The target is a DUF1840 domain-containing protein from Sutterellaceae, and the sequence used here may be just one domain of it. The binding site is a stretch of strand surface near its N-terminus, together with neighbouring loops and helices. Every structure and every effect on binding below is a computed estimate, and none was measured.

Target sequence: MAVVVFRSKVSGEVIMMRNHVEPVFKEAGIIFHERGAFLAQDLPSIIASLEQVIESIAQSEVPEDEDEAKEKPAMLASVAIKTRFYALLKLLRKASDKGVNVHWEPLT

Starting minibinder, 79 residues: PPSLLEQMEQLLRSFGLEDNPEARQYRSLFAALVSEYERAGGITPERERYLREVFRAIARALARENGLDPDAVEAFFNQ

Structure prediction before any mutation:
């Protein structure tokens, strides 16, 4: 439905669709309330969990030869998932390197 | 009058970001959101206000990522 905005003091904002973030965070074991925060000290483990889930999704969505190739949504989804999360992971990594928190909220 | 998506494309052209991969991803995100609202009963004034806030947030994010002056972003929206 709405978009979510991720922010840190050391980088620009990352805007994402909530319905794209929610299933990835759920699989990674991250509680995704309407707004929230990652403490700087937790960022390395959060990043590792997200990277693991994103890679698993990308691999599991490689299209089989005989699937509905015209819809290739599985292959496009796997490319889109890594591309879709690239900016967020970059924001999280920079925040982790600089020792700052990350927070998210609905766009107001 | 140009649509919201056309306005976003105009902004991307004015900043030289038409072929920027992150800008293309944000354009796709914005187009999907506009389409979702059109299917869900249309773009009411409240939804249009929200879409303009999303557009402005995207413009700021792209400007910062690409080293552009945030004041140039505001000038685009204030012209």
């Amino acid at each position: 439905m709405a978009v979510v905005v991720f922010r840190s003091k050391v980088s620009g904002e990352v805007i994402m669709m909530r319905n794209h973030v929610e299933p990835v965070f759920k699989e990674a074991g991250i509680i995704f309330h309407e707004r929230g925060a990652f403490l700087a000290q937790d960022l390395p483990s959060i990043i590792a969990s997200l990277e693991q889930v994103i890679e698993s999704i990308a691999q599991s969505e490689v299209p089989e030869d005989e699937d509905e190739a015209k819809e290739k949504p599985a292959m496009l989804a796997s490319v889109a998932i890594k591309t879709r999360f690239y900016a967020l992971l970059k924001l999280l990594r920079k925040a982790s390197d600089k020792g700052v928190n990350v927070h998210w909220e609905p766009l107001t | 009058p140009p649509s919201l998506l056309e306005q976003m494309e105009q902004l991307l052209r004015s900043f030289g970001l038409e072929d920027n991969p992150e800008a293309r991803q944000y354009r796709s995100l914005f187009a999907a959101l506009v389409s979702e609202y059109e299917r869900a009963g249309g773009i009411t004034p409240e939804r249009e206000r929200y879409l303009r806030e999303v557009f402005r947030a995207i413009a700021r994010a792209l400007a910062r990522e690409n080293g552009l002056d945030p004041d140039a972003v505001e000038a685009f929206f204030n012209q």

The starting binder made contact through helices 2 and 3. From helix 2, Gln25 and Tyr26 hydrogen-bonded to the backbone of target Thr83 and Ile15 respectively, while Leu29 lay against Met16 and Met17. From helix 3, Tyr50 bonded to the backbone of target Val3, and Val54, Ala57 and Ile58 added nonpolar contacts around Val3, Leu107 and Ile15. Binder Arg64 rested on target Gly12, and Glu65 formed a salt bridge with Lys90. Each mutant was made from the best design so far, the baseline, and compared with it. All changes were in the binder.

Tyr50→Phe/Glu65→Gln had lower predicted affinity than the start. Phe50 still covered target Val3 but had no hydroxyl to bond to its backbone. Gln65 traded the Lys90 salt bridge for a hydrogen bond to the backbone of target Glu13, while binder Glu22 picked up Lys90. Either change could have been responsible.

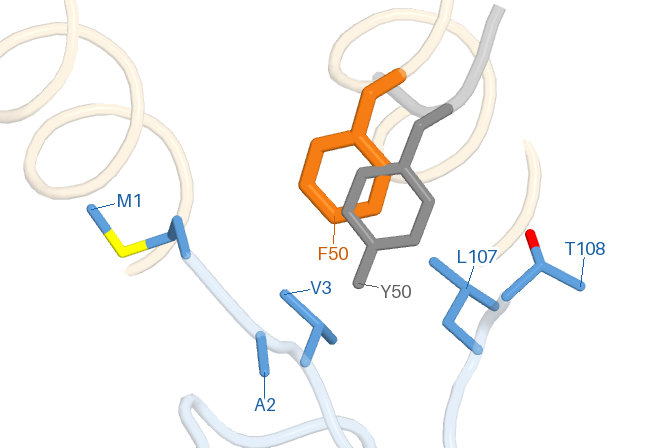
Tyr50→Phe beside target Val3, Leu107 and Thr108, with the old side chain gray, the new one orange and target residues blue. Dashes in these pictures mark polar contacts in a single prediction; the description keeps to bonds found in a majority of the models.

With Leu29→Phe/Arg64→Trp, predicted affinity was much lower, and the binder could no longer be placed reliably. Leu29 had sat on target Met16 and Met17, and Arg64 on Gly12. A rigid aromatic ring may have been too bulky at either spot.

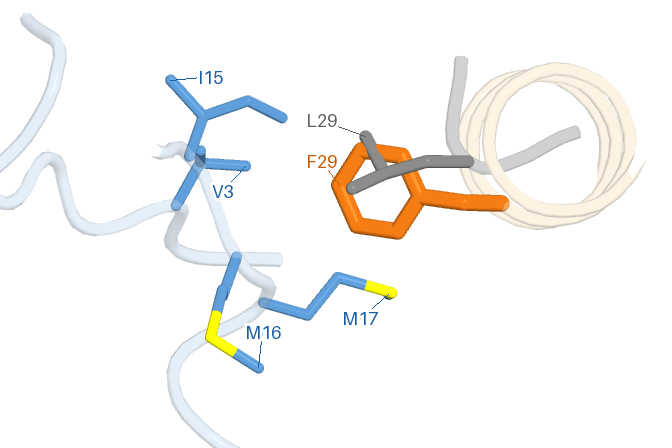
Leu29→Phe near target Ile15, Met16 and Met17.

Ser3→Ala/Tyr50→Phe lowered predicted affinity. Binder position 3, in a loop, made no lasting contact before or after. Phe50 again lacked the bond to target Val3, and binder Gln25 also lost its bond to Thr83. Since both Phe50 mutants fell behind, the missing hydroxyl was the likeliest cause, though it was never tested alone.

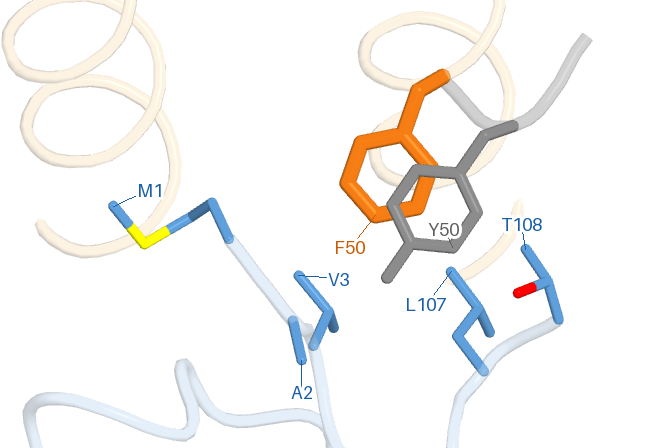
Tyr50→Phe with target Met1, Ala2, Val3, Leu107 and Thr108.

Leu33→Phe/Glu65→Gly gave far lower predicted affinity and no dependable binding pose. Leu33 had only grazed target Met1 and Val3, and a ring there may not have fitted. Glycine, meanwhile, removed the charge that paired with target Lys90 and could have loosened helix 3.

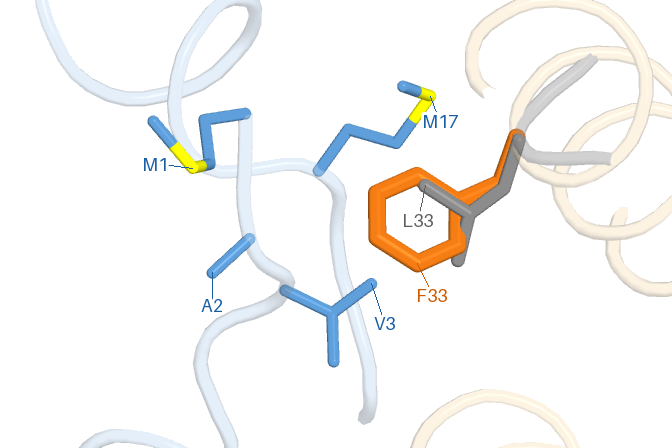
Leu33→Phe, laid onto the earlier design's pose, near target Met1, Val3 and Met17.

Ala32→Glu gave much higher predicted affinity and became the baseline. The alanine in helix 2 had hardly reached target Met17, whereas glutamate lay against it and hydrogen-bonded to His20. Its carbon stem and polar tip probably suited a spot where a greasy side chain adjoins a polar one. Binder Leu33 also settled onto Met17, and Glu36 bonded to target Asn19. The gain came despite the loss of the Gln25 hydrogen bond, the Arg64 contact and the Glu65 salt bridge.

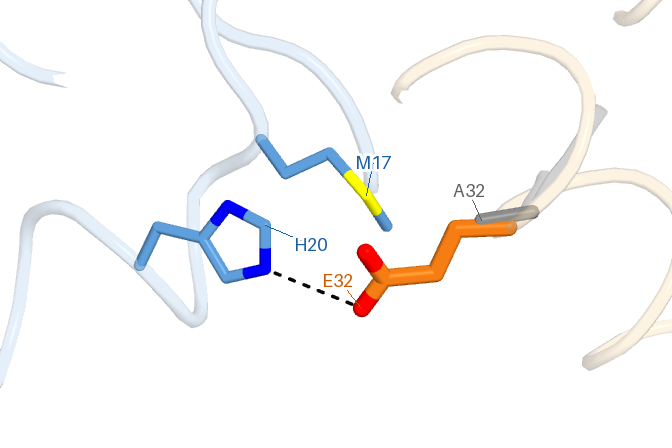
Ala32→Glu with target Met17 and His20.

Pro2→Tyr left predicted affinity about the same, so it was not kept. Neither residue in this binder loop engaged the target. Glu65 regained its salt bridge to target Lys90, with no evident benefit.

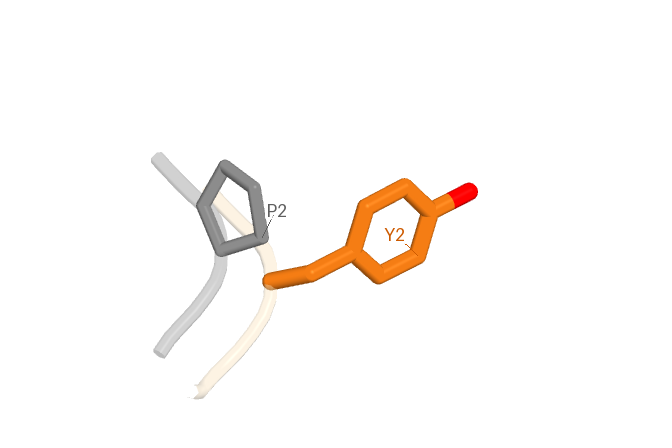
Pro2→Tyr, with no target residue close enough to be drawn.

For Ile58→Val, predicted affinity was much lower. Both side chains only brushed target Ile15, so direct contact did not explain the drop. The binder shifted, however, and Tyr50 stopped packing against target Val3. The extra carbon of isoleucine may have helped hold helix 3 in position.

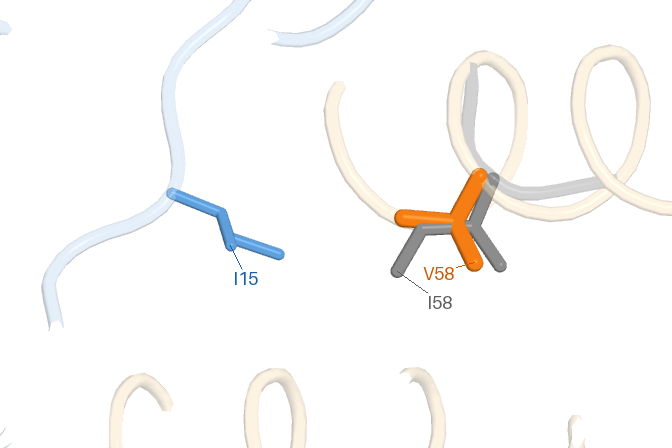
Ile58→Val near target Ile15, with the old binder laid onto the new pose.

Leu29→Ala also brought far lower predicted affinity. Alanine kept target Met17 but lost Met16, and the binder moved, bringing its Ala57 against target Ile15. Taken with the earlier phenylalanine mutant, this suggested that the methionine patch suited a medium-sized aliphatic side chain.

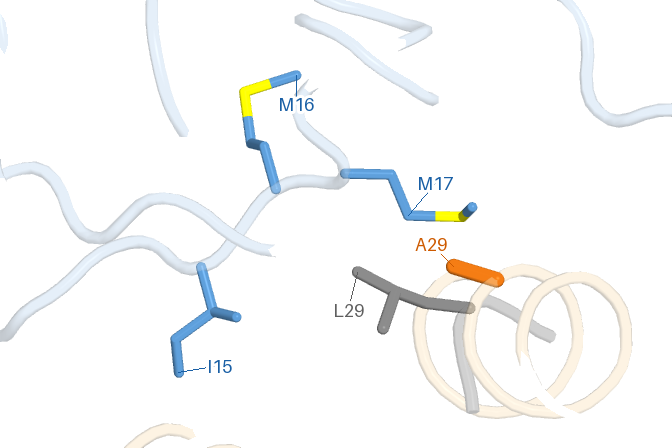
Leu29→Ala with target Ile15, Met16 and Met17.

Tyr50→Arg made predicted affinity much lower. Tyrosine had nestled against target Ala2, Val3 and Thr108 while bonding to the Val3 backbone, but arginine merely skimmed Thr108. Binder Glu36 lost its bond to Asn19 too. A flexible, charged chain apparently could not replace a flat ring with a well-placed hydroxyl.

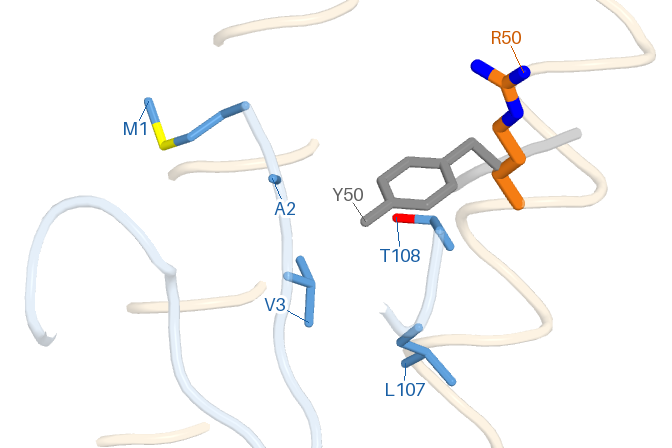
Tyr50→Arg among target Ala2, Val3, Leu107 and Thr108.

Leu33→Phe, this time alone, gave much lower predicted affinity. Leucine had been resting on target Met17, and with phenylalanine no trustworthy pose emerged. The ring was thus enough to disrupt this baseline, probably through crowding, and it may also have accounted for the earlier result with Glu65→Gly.

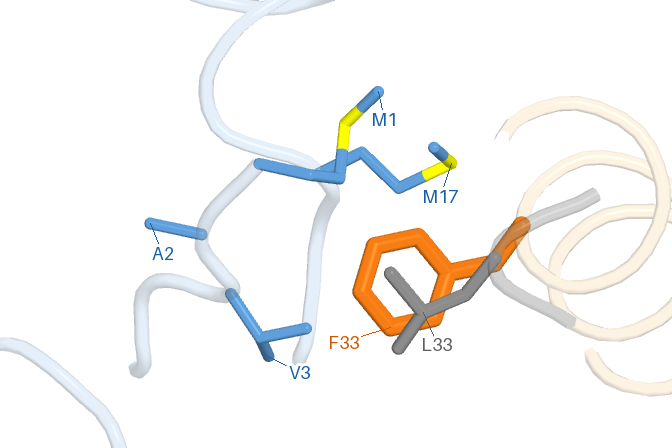
Leu33→Phe near target Met1, Val3 and Met17.

With Ala57→Met, predicted affinity was far lower. Methionine touched more of the target than alanine had, adding Val5 and Ile15 to Leu107. But binder Val54 came off target Val3, and Glu36 lost its bond to Asn19. The longer side chain may have acted as a wedge, making its own contacts at the expense of the overall fit.

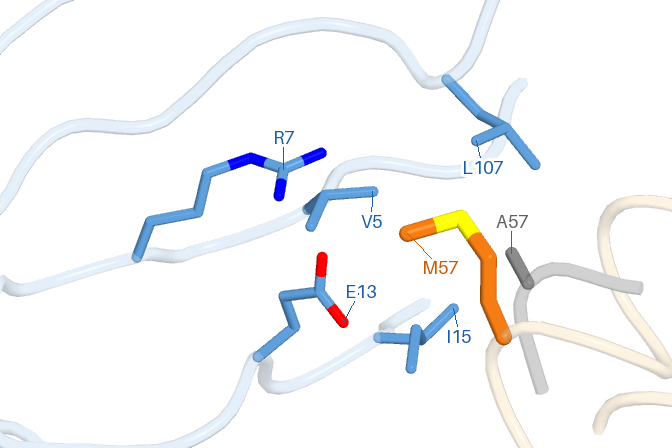
Ala57→Met with target Val5, Ile15 and Leu107.

Gln10→Glu/Glu53→Lys had higher predicted affinity, and both changes entered the baseline. Position 10, in helix 1, stayed clear of the target. In helix 3, Glu53 had hydrogen-bonded to target Thr108, and Lys53 now lay along that residue and bonded to its backbone. Binder Tyr50 gained a bond to the Leu107 backbone, and the Glu65 salt bridge returned. Thr108 ends the modelled chain, so a positive charge may have suited its terminal carboxylate, though the two changes were not separated.

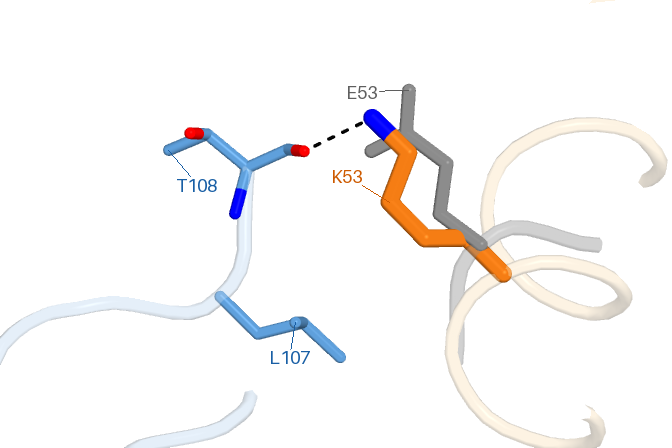
Glu53→Lys with target Leu107 and Thr108.

Ala40→Glu made no real difference to predicted affinity and was dropped. This helix 2 position had no persistent target contact with either side chain, so the glutamate found no partner there.

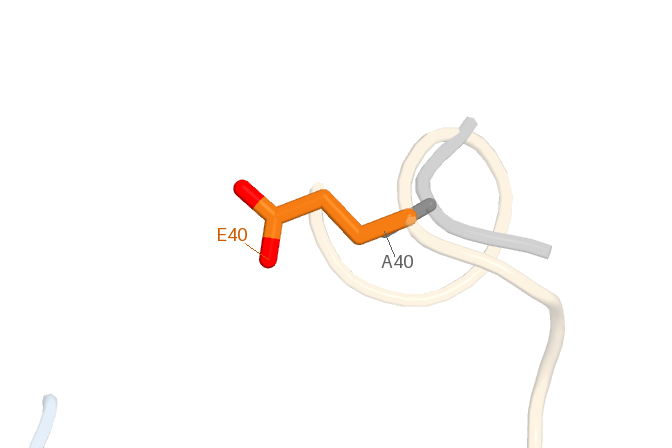
Ala40→Glu, with no target residue near enough to show.

Predicted affinity was lower for Met8→Ala/Ser14→Arg. Neither helix 1 position engaged the target before or after, yet Tyr50 lost its bond to the backbone of target Val3. Any effect was presumably indirect, perhaps through the binder's own packing.

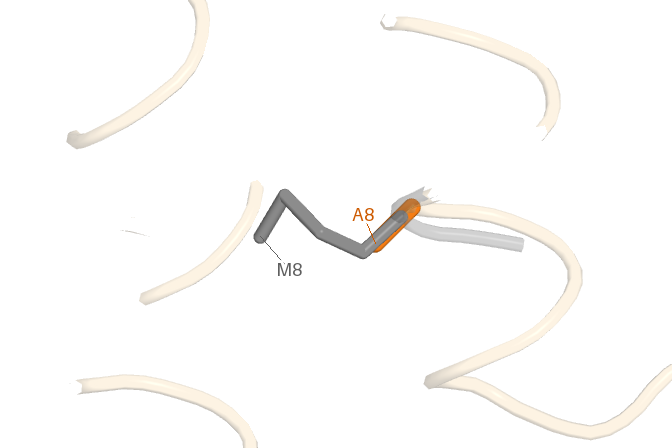
Met8→Ala, with no target residue within drawing range.

Tyr26→Leu/Glu65→Tyr gave much lower predicted affinity. Tyr26 had both packed against target Ile15 and bonded to its backbone, while leucine could make no such side-chain bond and scarcely reached it. Tyr65 exchanged the Lys90 salt bridge for a bond to the backbone of target Glu13. Tyr26 was the likelier loss, since the salt bridge had come and gone without tracking the outcomes, but the pair left that uncertain.

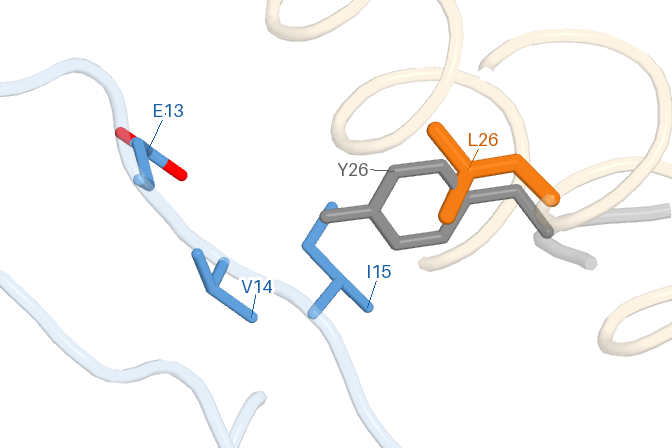
Tyr26→Leu beside target Glu13, Val14 and Ile15.

After Arg64→Leu, predicted affinity was essentially unchanged, and the baseline kept arginine. Leucine rested on target Gly12 just as arginine had, suggesting that this helix 3 contact did not need a charge.

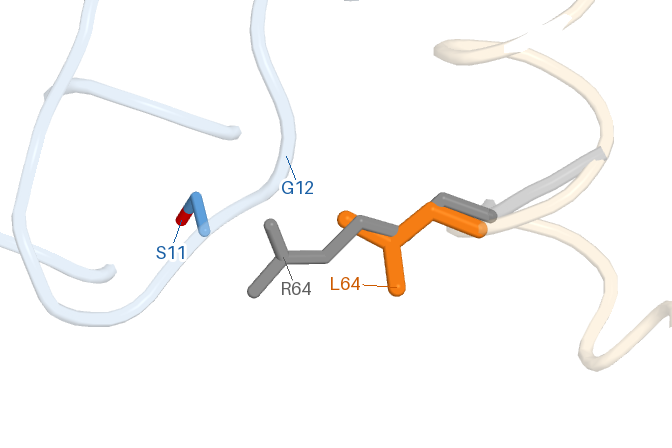
Arg64→Leu near target Ser11 and Gly12.

Gln25→Asn/Ala61→Val gave higher predicted affinity and was carried forward. Gln25 had leaned on target Thr83 and Arg84, whereas the shorter asparagine only grazed Val79 and Thr83. Val61 packed against target Glu13 and Ile15, which alanine had barely reached, and the Glu65 salt bridge disappeared again. Filling that small gap was a plausible source of the gain, although neither change was tried alone.

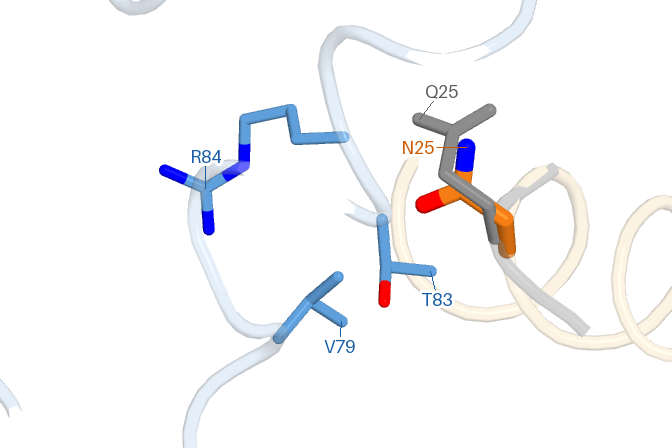
Gln25→Asn with target Val79, Thr83 and Arg84.

That mutant was the best overall, carrying Gln10→Glu/Gln25→Asn/Ala32→Glu/Glu53→Lys/Ala61→Val. Its predicted affinity was much higher than that of the start, and its interface was modelled with confidence.

Final binder: PPSLLEQMEELLRSFGLEDNPEARNYRSLFAELVSEYERAGGITPERERYLRKVFRAIARVLARENGLDPDAVEAFFNQ

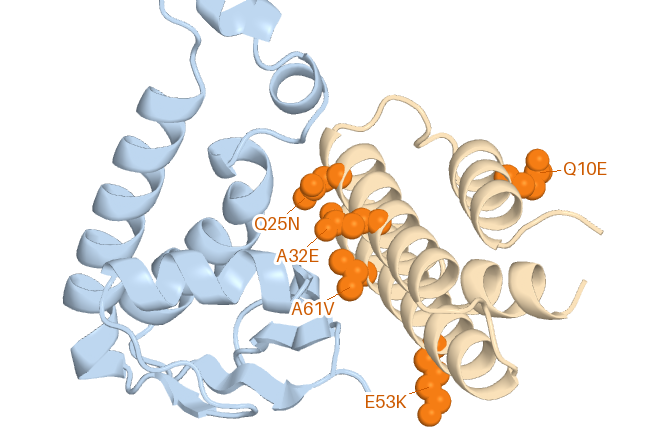
The whole final complex, with the target pale blue, the binder pale orange and the side chains that differ from the start as orange spheres.

For this target, the predictions favored a snug nonpolar interface anchored by tyrosines that both pack and bond to backbone: binder Tyr26 at target Ile15, and Tyr50 at Val3 and Leu107. They favored leucines at binder positions 29 and 33 over the target's Met16 and Met17, Val54 and a small Ala57 by Leu107, and a full-length Ile58. At the edges, Glu32 reaching target Met17 and His20 was the clearest gain, accompanied by Glu36 at Asn19. Lys53 at target Thr108 and Val61 at Glu13 and Ile15 also looked useful, though each arrived with another change.

The predictions argued against phenylalanine at binder position 33 and probably 29, methionine at 57, smaller side chains at 29 or 58, and replacing either anchoring tyrosine. Positions 2, 40 and 64 were more forgiving, though large rings at 64 remained suspect, and the salt bridge to target Lys90 appeared dispensable.